The target was a Post-SET domain-containing protein from Mucoromycota.

Target sequence: MPATYTKEDTITDAEAVKKAYKPTHPGLFEVVYAEGSFNSELVASKDYKKDEVIVVVEGTTPGPKKYTSVQVSRDLHIELNSDLVFLNHSCDPSVSLDTDKMQLIANRDIKKGGPLTFFYPSSEWEMDQSFPCWCGAEKCSKSIQGAKYLSAETMDRYYVTSHIRELLNERGPEAAVAPPKKTT

Starting nanobody, numbered sequentially along the chain: QVQLVETGGGLVQPGGSLRLSCTASGFLFEDYVMNWVRQAPGKGLEWLSGISGSGGITYYADSVKGRFTISRDNAKNTLYLQMNSLQPDDTAVYFCARQVAGSPYLAFTYWGQGTQVTVSS

Predicted starting complex, target first:
């Protein structure tokens, strides 16, 4: 039976989790676990310079579209199977996830302890679960639904993977009209 | 170790003003959105305001918009809340909270211990 990585979303005792925690990429980055649901984040374990390749992403497996998976082509999602699953979204991302080369790349200088975030629409055409964005970026898109629902002008501000660039070209420059948000 | 320490609470009369401070240590303060949250006696937590790492973007709950002003001084690792036109229903413990970097959730990894604000004649 192949071992799989399980993302722990709800933390009842952060100190116990921290003591038992073994990073999947020691010396590169680590999870900061926090009590509660979905409160954890990924931070740098050392300094990175702009454009540095932080890691080559390995150990991925094909999987269905869901909140833990990443779209890597028009028709394929993968599970990251590592602490990389804790990469949160930001509209001012510190890193880019290059799904063509399977590399995580620094967008700017990052100090040890600095958060690692990427722009989810850079690889995701249509989100499984859209969400309001609280990242605090000056040009925050406010609602993250996938690249399909963002203008070409907005997408041009970001690194974008090849399958998303192709889909944007086929769609045209104007954002698609988003479906109504589901509420409680 | 991450620490957030709130100060500036106290007793104030209705219509009065108070300025809260939160001193942060143990993390790269300017990398994080910071927030104020309060808890009135016998009630749940109420998010009040947030401010981006640079200080350029601010957010307010409708209940405090126009009366409260969030600010930060990154050189001093300090978050502020200027509270004006205080009323008795503003009585609460006020917490400084560090927001999880990025989305999808408005969530907080670290909290201060809080400072009491009491608005009473």
């Amino acid at each position: 039976m192949p071992a799989t990585y399980t993302k722990e979303d709800t933390i009842t005792d952060a100190e116990a989790v921290k003591k038992a925690y073994k990073p999947t990429h020691p010396g590169l980055f680590e999870v900061v676990y926090a009590e509660g649901s979905f409160n954890s984040e990924l931070v740098a374990s050392k300094d990175y310079k702009k454009d540095e390749v932080i890691v080559v992403v390995e150990g991925t497996t094909p999987g269905p579209k869901k909140y833990t998976s990443v779209q890597v082509s028009r028709d394929l999602h993968i599970e990251l199977n590592s602490d990389l699953v804790f990469l949160n979204h930001s509209c001012d991302p510190s890193v880019s996830l290059d799904t063509d080369k399977m590399q995580l790349i620094a967008n700017r200088d990052i100090k040890k302890g600095g958060p690692l975030t990427f722009f989810y629409p850079s690889s995701e055409w249509e989100m499984d679960q859209s969400f309001p964005c609280w990242c605090g970026a000056e040009k925050c898109s406010k609602s993250i639904q996938g690249a399909k629902y963002l203008s070409a002008e907005t997408m041009d501000r970001y690194y974008v993977t090849s399958h998303i660039r192709e889909l944007l070209n086929e769609r045209g420059p104007e954002a698609a009209v988003a479906p109504p948000k589901k509420t409680t | 170790q991450v620490q957030l320490v709130e100060t500036g609470g106290g007793l104030v009369q209705p219509g009065g003003s108070l300025r809260l401070s939160c001193t942060a240590s143990g993390f790269l303060f300017e990398d994080y959105v910071m927030n104020w949250v309060r808890q009135a006696p016998g009630k749940g937590l109420e998010w009040l305001s947030g401010i981006s790492g640079s200080g350029g973007i601010t957010y307010y709950a409708d209940s405090v918009k126009g009366r409260f002003t969030i600010s930060r001084d990154n050189a001093k690792n300090t978050l502020y809340l200027q509270m004006n036109s205080l009323q008795p229903d503003d009585t609460a413990v006020y917490f400084c909270a560090r927001q999880v970097a990025g989305s999808p959730y408005l969530a907080f990894t670290y909290w201060g211990q809080g400072t009491q604000v009491t608005v009473s004649s």

All structures and binding outcomes described here came from computational prediction, and none was measured.

Predicted effect on affinity of Gly102Ile with Ser103Thr: detrimental. In the parent, here the starting nanobody, Gly102 of CDR3 lay lightly against target Asn88, His89, Thr117 and Cys135. Its neighbour Ser103 hydrogen-bonded to the target backbone at His89 and Trp134 and packed against His89, Phe131 and Cys133. The new design could not be placed reliably. Two β-branched side chains may have crowded this close approach, though their effects could not be separated. Neither was kept.

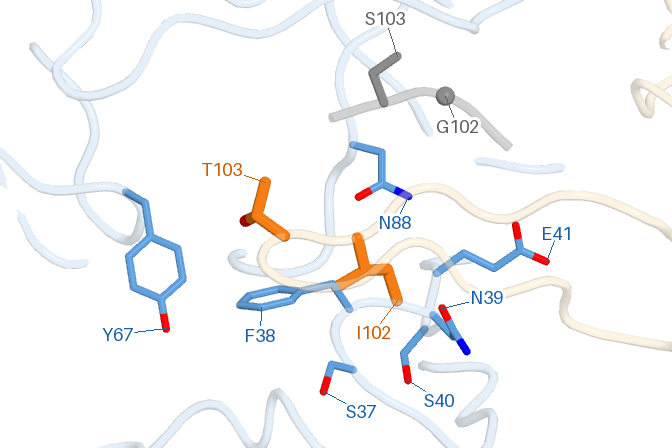
Gly102Ile and Ser103Thr laid onto the parent's pose, with old side chains gray, new ones orange and target residues, including Phe38, Asn39 and Asn88, blue. The close-ups each come from a single predicted structure, whose polar contacts are dashed; only those that persist from model to model count as bonds in the text.

The model indicated that Val33Ile with Tyr110Arg weakened the interface. Val33 in CDR1 had grazed target Trp134, Cys135 and Gly136, while Tyr110 in CDR3 had just reached target Val32. No dependable pose emerged after the substitutions. One added bulk and the other replaced an aromatic ring with a positive charge, but such light contacts did not reveal which mattered. The parent was retained.

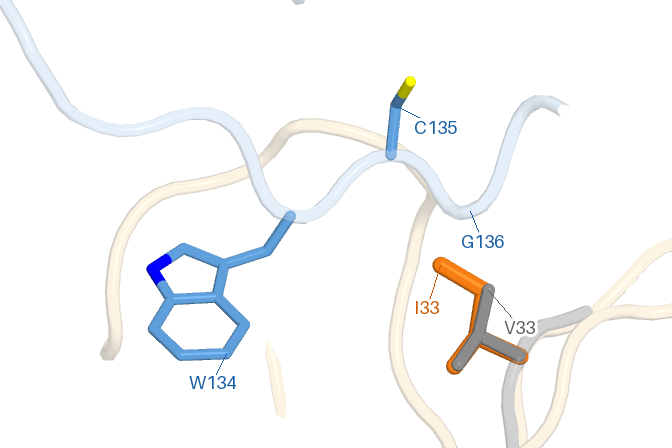
Val33Ile laid onto the parent's pose, beside target Trp134, Cys135 and Gly136.

With the substitutions Tyr32Ile and Thr109His, the nanobody was expected to bind less strongly. Tyr32 in CDR1 had rested on target Pro115, and Thr109 in CDR3 on target Ala34. The new side chains could not be located with confidence. Aromatic rings pack well against proline, so losing the tyrosine was a plausible cost, although the larger histidine could also have contributed. Both were dropped.

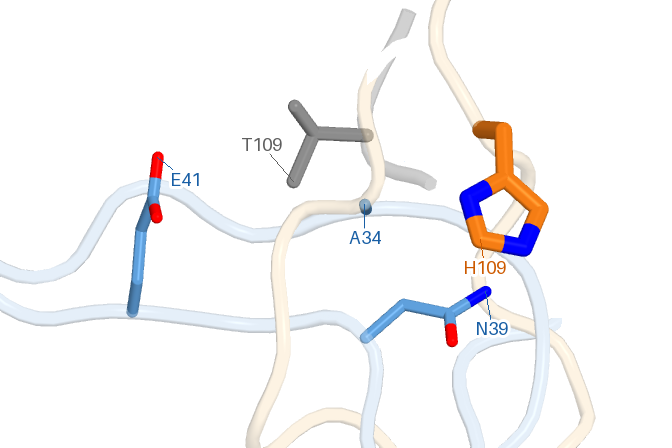
Thr109His laid onto the parent's pose, near target Ala34, Asn39 and Glu41.

The complex bearing Tyr32Leu and Tyr110Leu was predicted to be looser than the parent's. These substitutions removed the binder's rings beside target Pro115 and Val32, and the resulting pose was uncertain. Leucine is hydrophobic but lacks a flat face to lay against proline, which again suggested a role for Tyr32 without isolating it. The parent stayed.

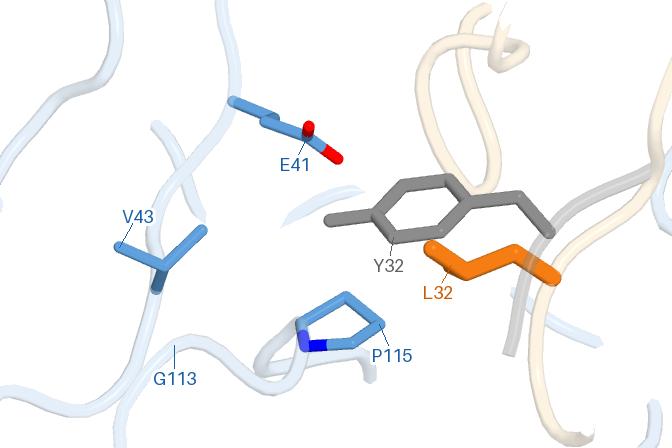
Tyr32Leu with target Glu41, Val43, Gly113 and Pro115.

With Ser103Trp in place, the modelled target was engaged worse than by the parent. The binder's small serine had fitted against target His89, Phe131 and Cys133 while hydrogen-bonding to the target backbone. Tryptophan gave no trustworthy pose, probably because an indole was too large for a place where the two main chains met. It was not kept.

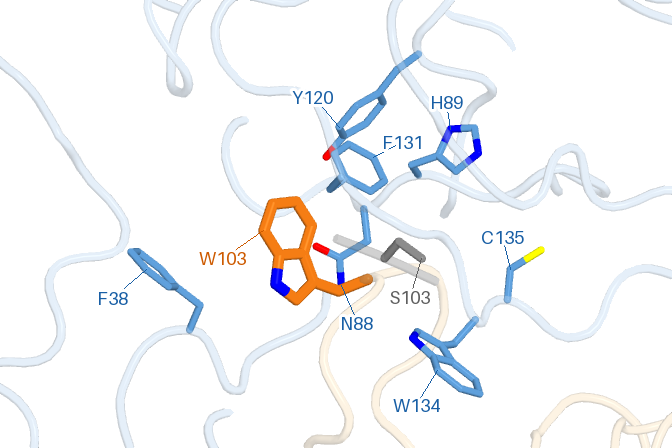
Ser103Trp with target His89, Tyr120, Phe131 and Trp134.

For Asp31Tyr with Ser103Gly, the predicted outcome was a gain of affinity. In CDR1, Asp31 had contacted target Pro115, whereas Tyr31 covered both Gly114 and Pro115. In CDR3, Gly103 kept the main-chain hydrogen bond to target His89 but gave up the serine's packing and its bond to Trp134. A ring may have suited the glycine–proline surface better than a carboxylate, and glycine may have eased the loop's fit; either could account for the gain. This design became the parent.

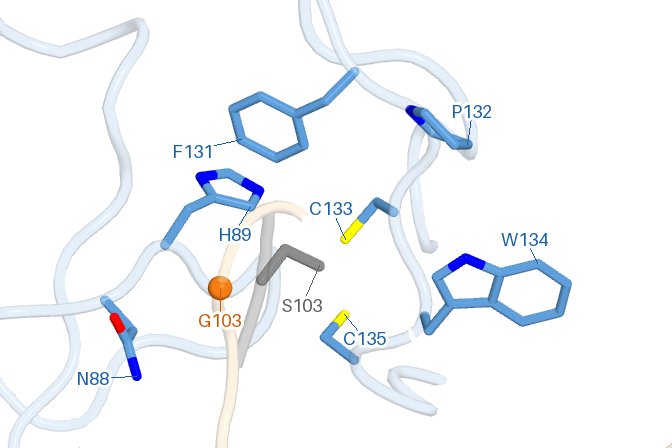
Ser103Gly with target His89, Phe131, Cys133 and Trp134.

Expected effect on affinity of Thr109Val: essentially none. In the new parent, Thr109 only skimmed target Ala34, Asn39 and Glu41. Valine, similar in shape but nonpolar, packed against Ala34 and Asn39. Elsewhere, binder Leu28 reached target Gly113, and binder Tyr32 gained packing and a hydrogen bond with target Glu41. These additions brought no clear benefit, and threonine stayed.

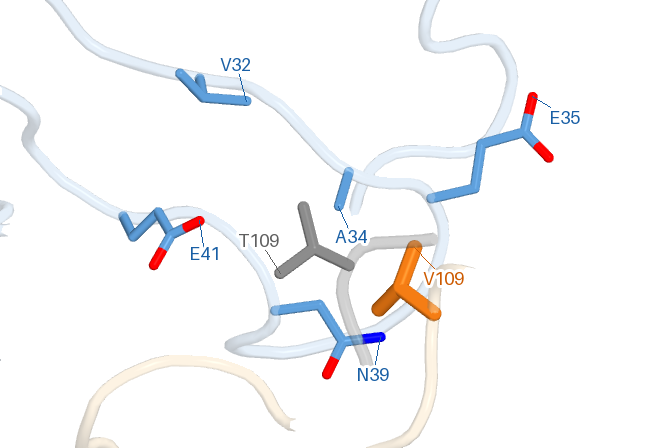
Thr109Val with target Ala34, Asn39 and Glu41.

According to the model, Tyr32His weakened the interface. The binder's histidine still lay against target Pro115, as tyrosine had, so no lost contact explained the result. Its smaller, more polar ring may have made a poorer partner for proline, consistent with the earlier designs that removed this tyrosine. Tyr32 was retained.

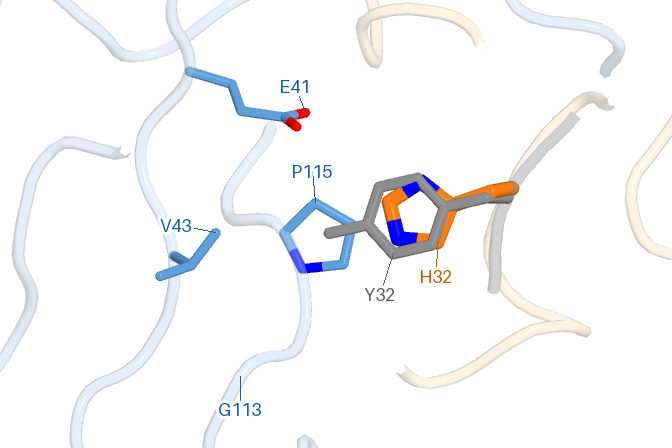
Tyr32His with target Glu41, Val43, Gly113 and Pro115.

Given Leu28Asn and Val100Tyr, the nanobody was predicted to bind far less strongly. Leu28 in CDR1 had leaned on target Lys111, and Val100 in CDR3 on target Asn39. No reliable complex was obtained. Asparagine would offer less nonpolar surface to the lysine's hydrocarbon stem, while tyrosine might not fit the space that valine occupied. Neither was carried forward.

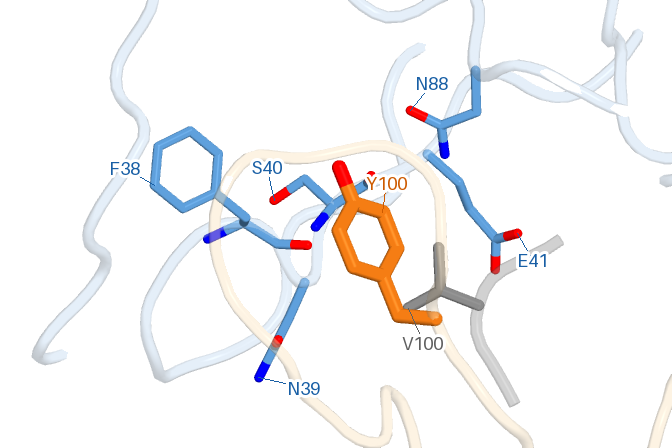
Val100Tyr laid onto the parent's pose, near target Phe38, Asn39, Glu41 and Asn88.

The complex bearing Val100His alone was computed to be much looser than the parent's. Valine's contact with target Asn39 gave way to an uncertain pose, so a change at this binder position was enough for a large predicted loss. The adjacent Ala101 hydrogen-bonded through its backbone to target Glu41 and Asn88, and a bulky ring could plausibly have disturbed that fit. Valine stayed.

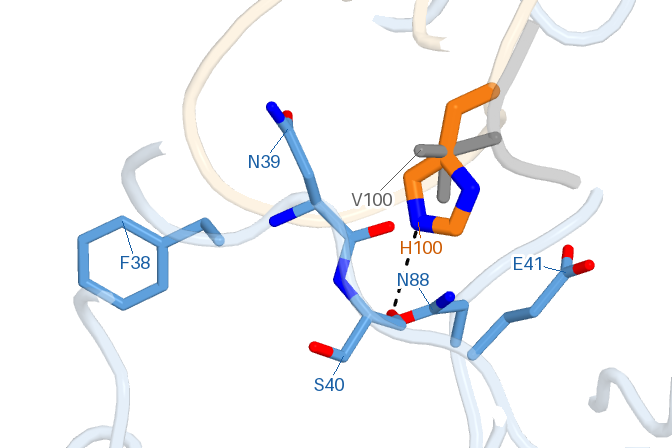
Val100His with target Phe38, Asn39, Ser40, Glu41 and Asn88.

With Pro104Gly and Thr109Glu in place, predicted engagement of the target was far worse. Pro104 in CDR3 had packed against target Phe131, and binder Thr109 had sat at the edge of contact with target Glu41. The design could not be positioned convincingly. Glycine would remove packing and lengthen a flexible run of glycines, while glutamate could be repelled by Glu41. The pair was discarded with the cause unresolved.

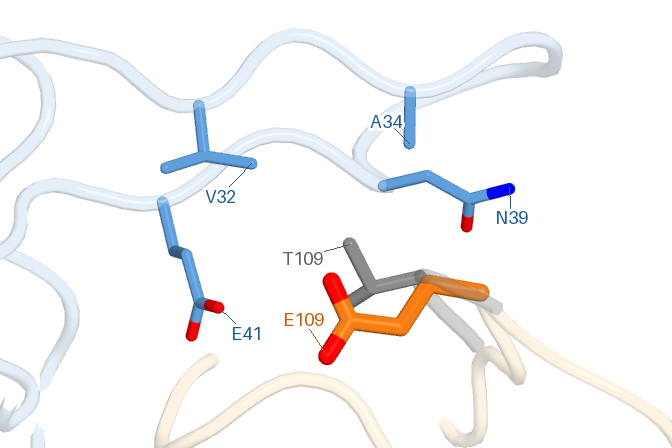
Thr109Glu with target Val32, Ala34, Asn39 and Glu41.

For Leu28Ile with Gly102Leu, the predicted outcome was a large loss of affinity. Binder Leu28 had contacted target Lys111, and binder Gly102 had brushed target Asn88 and His89. No credible pose remained. Adding a bulky side chain so near the target seemed a likelier cause than exchanging leucine for its isomer, but this design did not separate them. The parent stood.

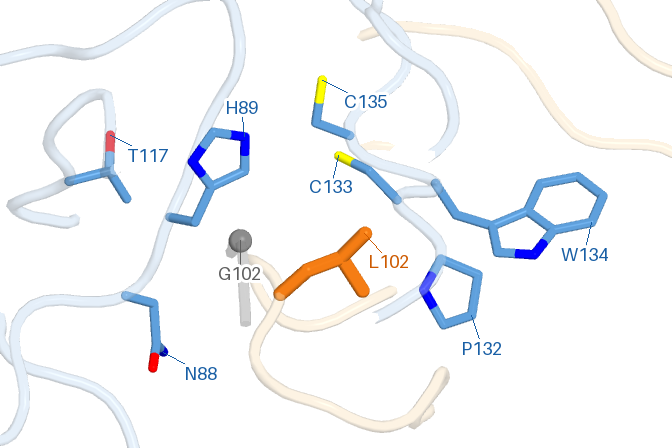
Gly102Leu with target Asn88, His89, Thr117 and Cys135.

Predicted effect on affinity of Val33Ile alone: detrimental. The binder's valine had made only glancing contact with target Cys135 and Gly136, whereas isoleucine packed against Gly136. Closer contact did not help, perhaps because the extra carbon pressed on the target's main chain with no pocket to receive it. Val33 was kept.

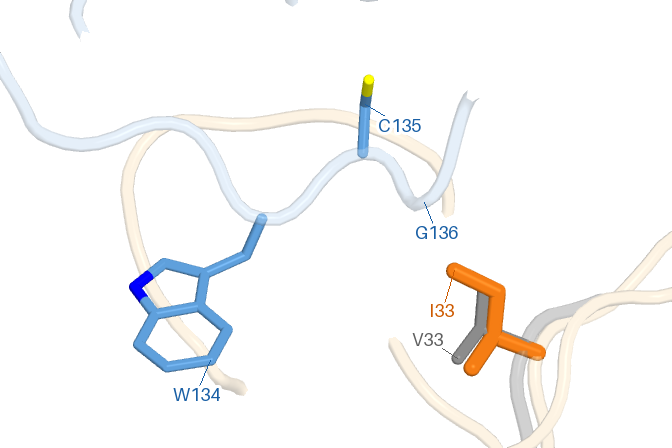
Val33Ile with target Trp134, Cys135 and Gly136.

The model indicated that Thr109Asn greatly strengthened the interface. Where the binder's threonine had hardly reached target Ala34, Asn39 and Glu41, asparagine packed against Asn39 and hydrogen-bonded to its backbone. Binder Leu28 also gained contact with target Gly113, and binder Tyr32 packed against and hydrogen-bonded to target Glu41. Those CDR1 contacts had appeared with Thr109Val without benefit, so the amide's bond to the target backbone was the likelier source of the gain. This design became the parent.

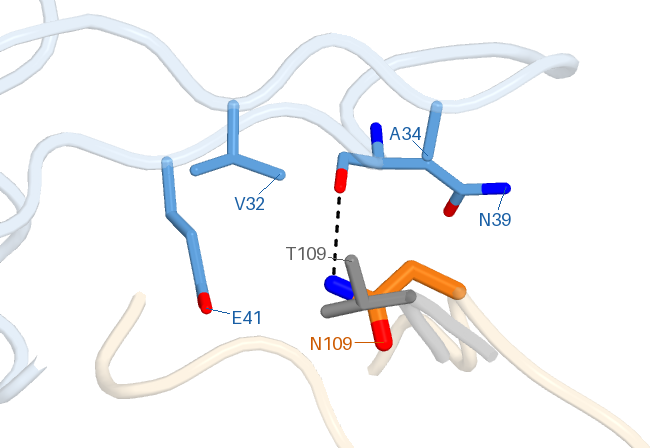
Thr109Asn with target Val32, Ala34, Asn39 and Glu41.

After the substitution Val33Trp, the nanobody was expected to bind much less strongly. Valine's faint contacts with target Trp134, Cys135 and Gly136 were replaced by packing against Gly136, and binder Tyr31 gained a hydrogen bond to the backbone of target Lys111. The new contacts did not explain the loss. As with isoleucine, extra bulk here may have hindered the seating of the binder. The parent was retained.

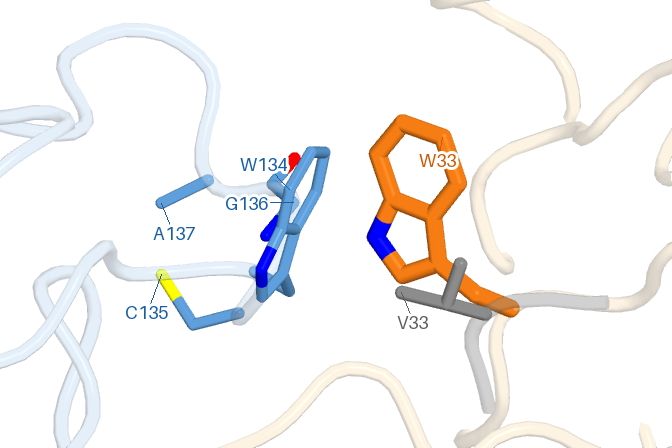
Val33Trp with target Trp134, Cys135, Gly136 and Ala137.

The complex bearing Pro104Glu was predicted to be about as tight as the parent's. Glutamate lay against target Phe131 as proline had, presumably through its methylene groups. Binder Gly103 gained a main-chain hydrogen bond with target Trp134, and binder Asn109 a hydrogen bond to target Glu41, without a net advantage. Proline's ring therefore seemed dispensable, but the substitution was not adopted.

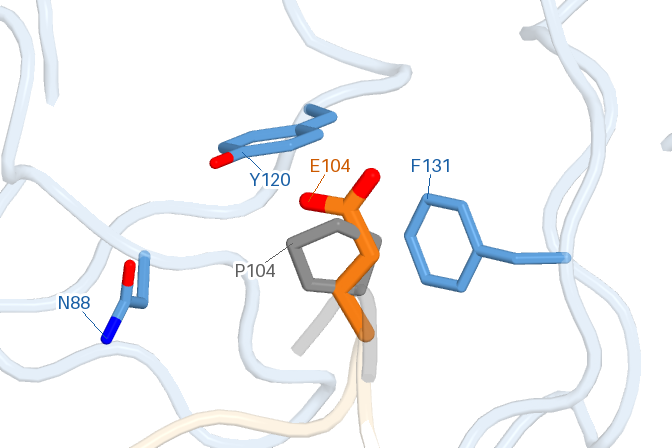
Pro104Glu with target Asn88, Tyr120 and Phe131.

With Val100Trp and Gly102Asn in place, the modelled target was engaged far worse than by the parent. Both substitutions enlarged CDR3 residues, one against target Asn39 and the other beside target Asn88 and His89, and the model settled on no reliable pose. Crowding would agree with the other designs at these positions, though each substitution's share was unknown. Both were dropped.

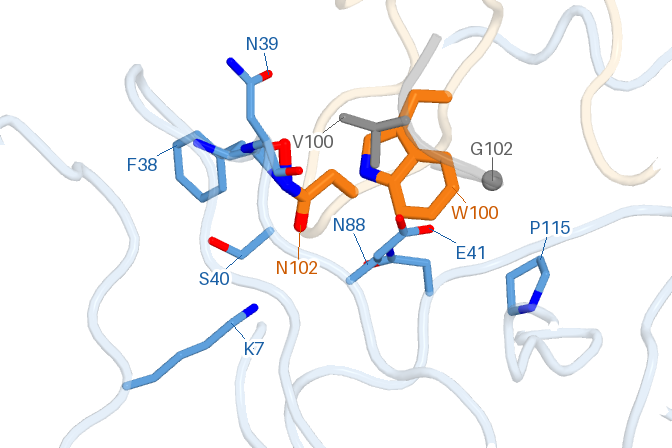
Val100Trp and Gly102Asn with target Phe38, Asn39, Glu41, Asn88 and Pro115.

For Gly102Ala, the predicted outcome was a large loss of affinity. The binder's glycine had lightly touched target Asn88 and His89. Alanine packed against target Ser90 and formed a main-chain hydrogen bond with His89, while binder Gly103 lost its own bond to that residue. A single methyl group thus appeared enough to shift the loop's register, suggesting that this position needed glycine's small size or backbone freedom. Gly102 stayed.

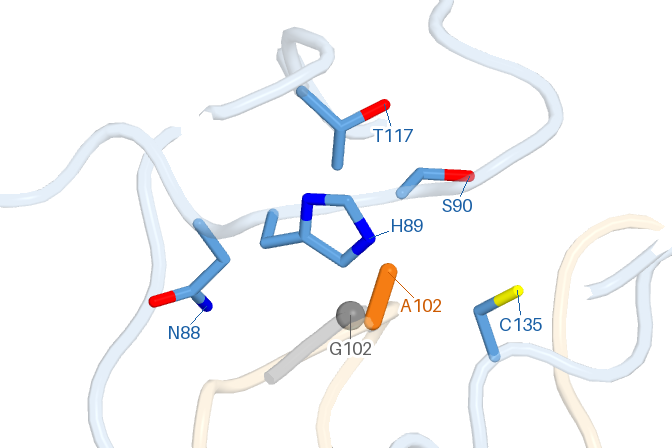
Gly102Ala with target Asn88, His89, Ser90, Thr117 and Cys135.

The best design overall carried Asp31Tyr, Ser103Gly and Thr109Asn. It was predicted to bind far better than the starting nanobody, with moderate confidence in the modelled interface.

Final sequence: QVQLVETGGGLVQPGGSLRLSCTASGFLFEYYVMNWVRQAPGKGLEWLSGISGSGGITYYADSVKGRFTISRDNAKNTLYLQMNSLQPDDTAVYFCARQVAGGPYLAFNYWGQGTQVTVSS

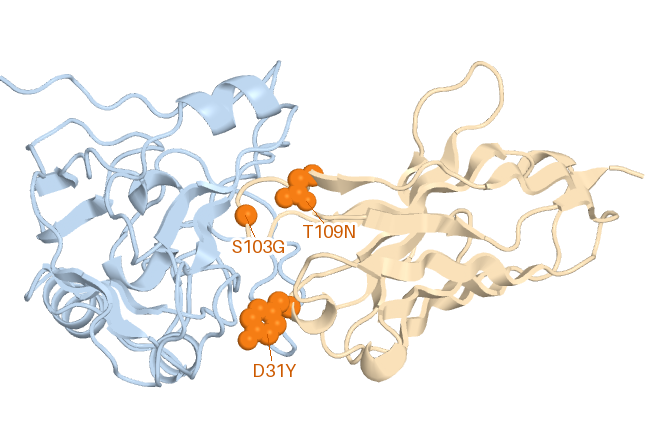
The whole final complex, with the target pale blue, the binder pale orange and side chains that differ from the start as orange spheres.

The predictions favored a binder whose CDR3 lay close to the target's main chain. Binder Gln99, Gly103 and Asn109 hydrogen-bonded to the backbone of target Trp134, His89 and Asn39, respectively, and asparagine at 109 was the only substitution that gave a gain by itself. Target Glu41 was held by a salt bridge from binder Arg98 and hydrogen bonds from Tyr32 and the Ala101 backbone. Binder Pro104, Tyr105 and Leu106 covered target Phe131, Phe38 and Trp134, with glutamate tolerated at 104. In CDR1, the favored arrangement put tyrosines at 31 and 32 against target Pro115 and leucine at 28 against target Lys111 and Gly113, although Tyr31 was only ever introduced together with Gly103.

The predictions also favored compact side chains at the binder's tight spots: valine at 33 and 100, glycine at 102 and a very small residue at 103. They argued against adding bulk at those positions or replacing Tyr32, and additional contacts alone were no assurance of higher predicted affinity.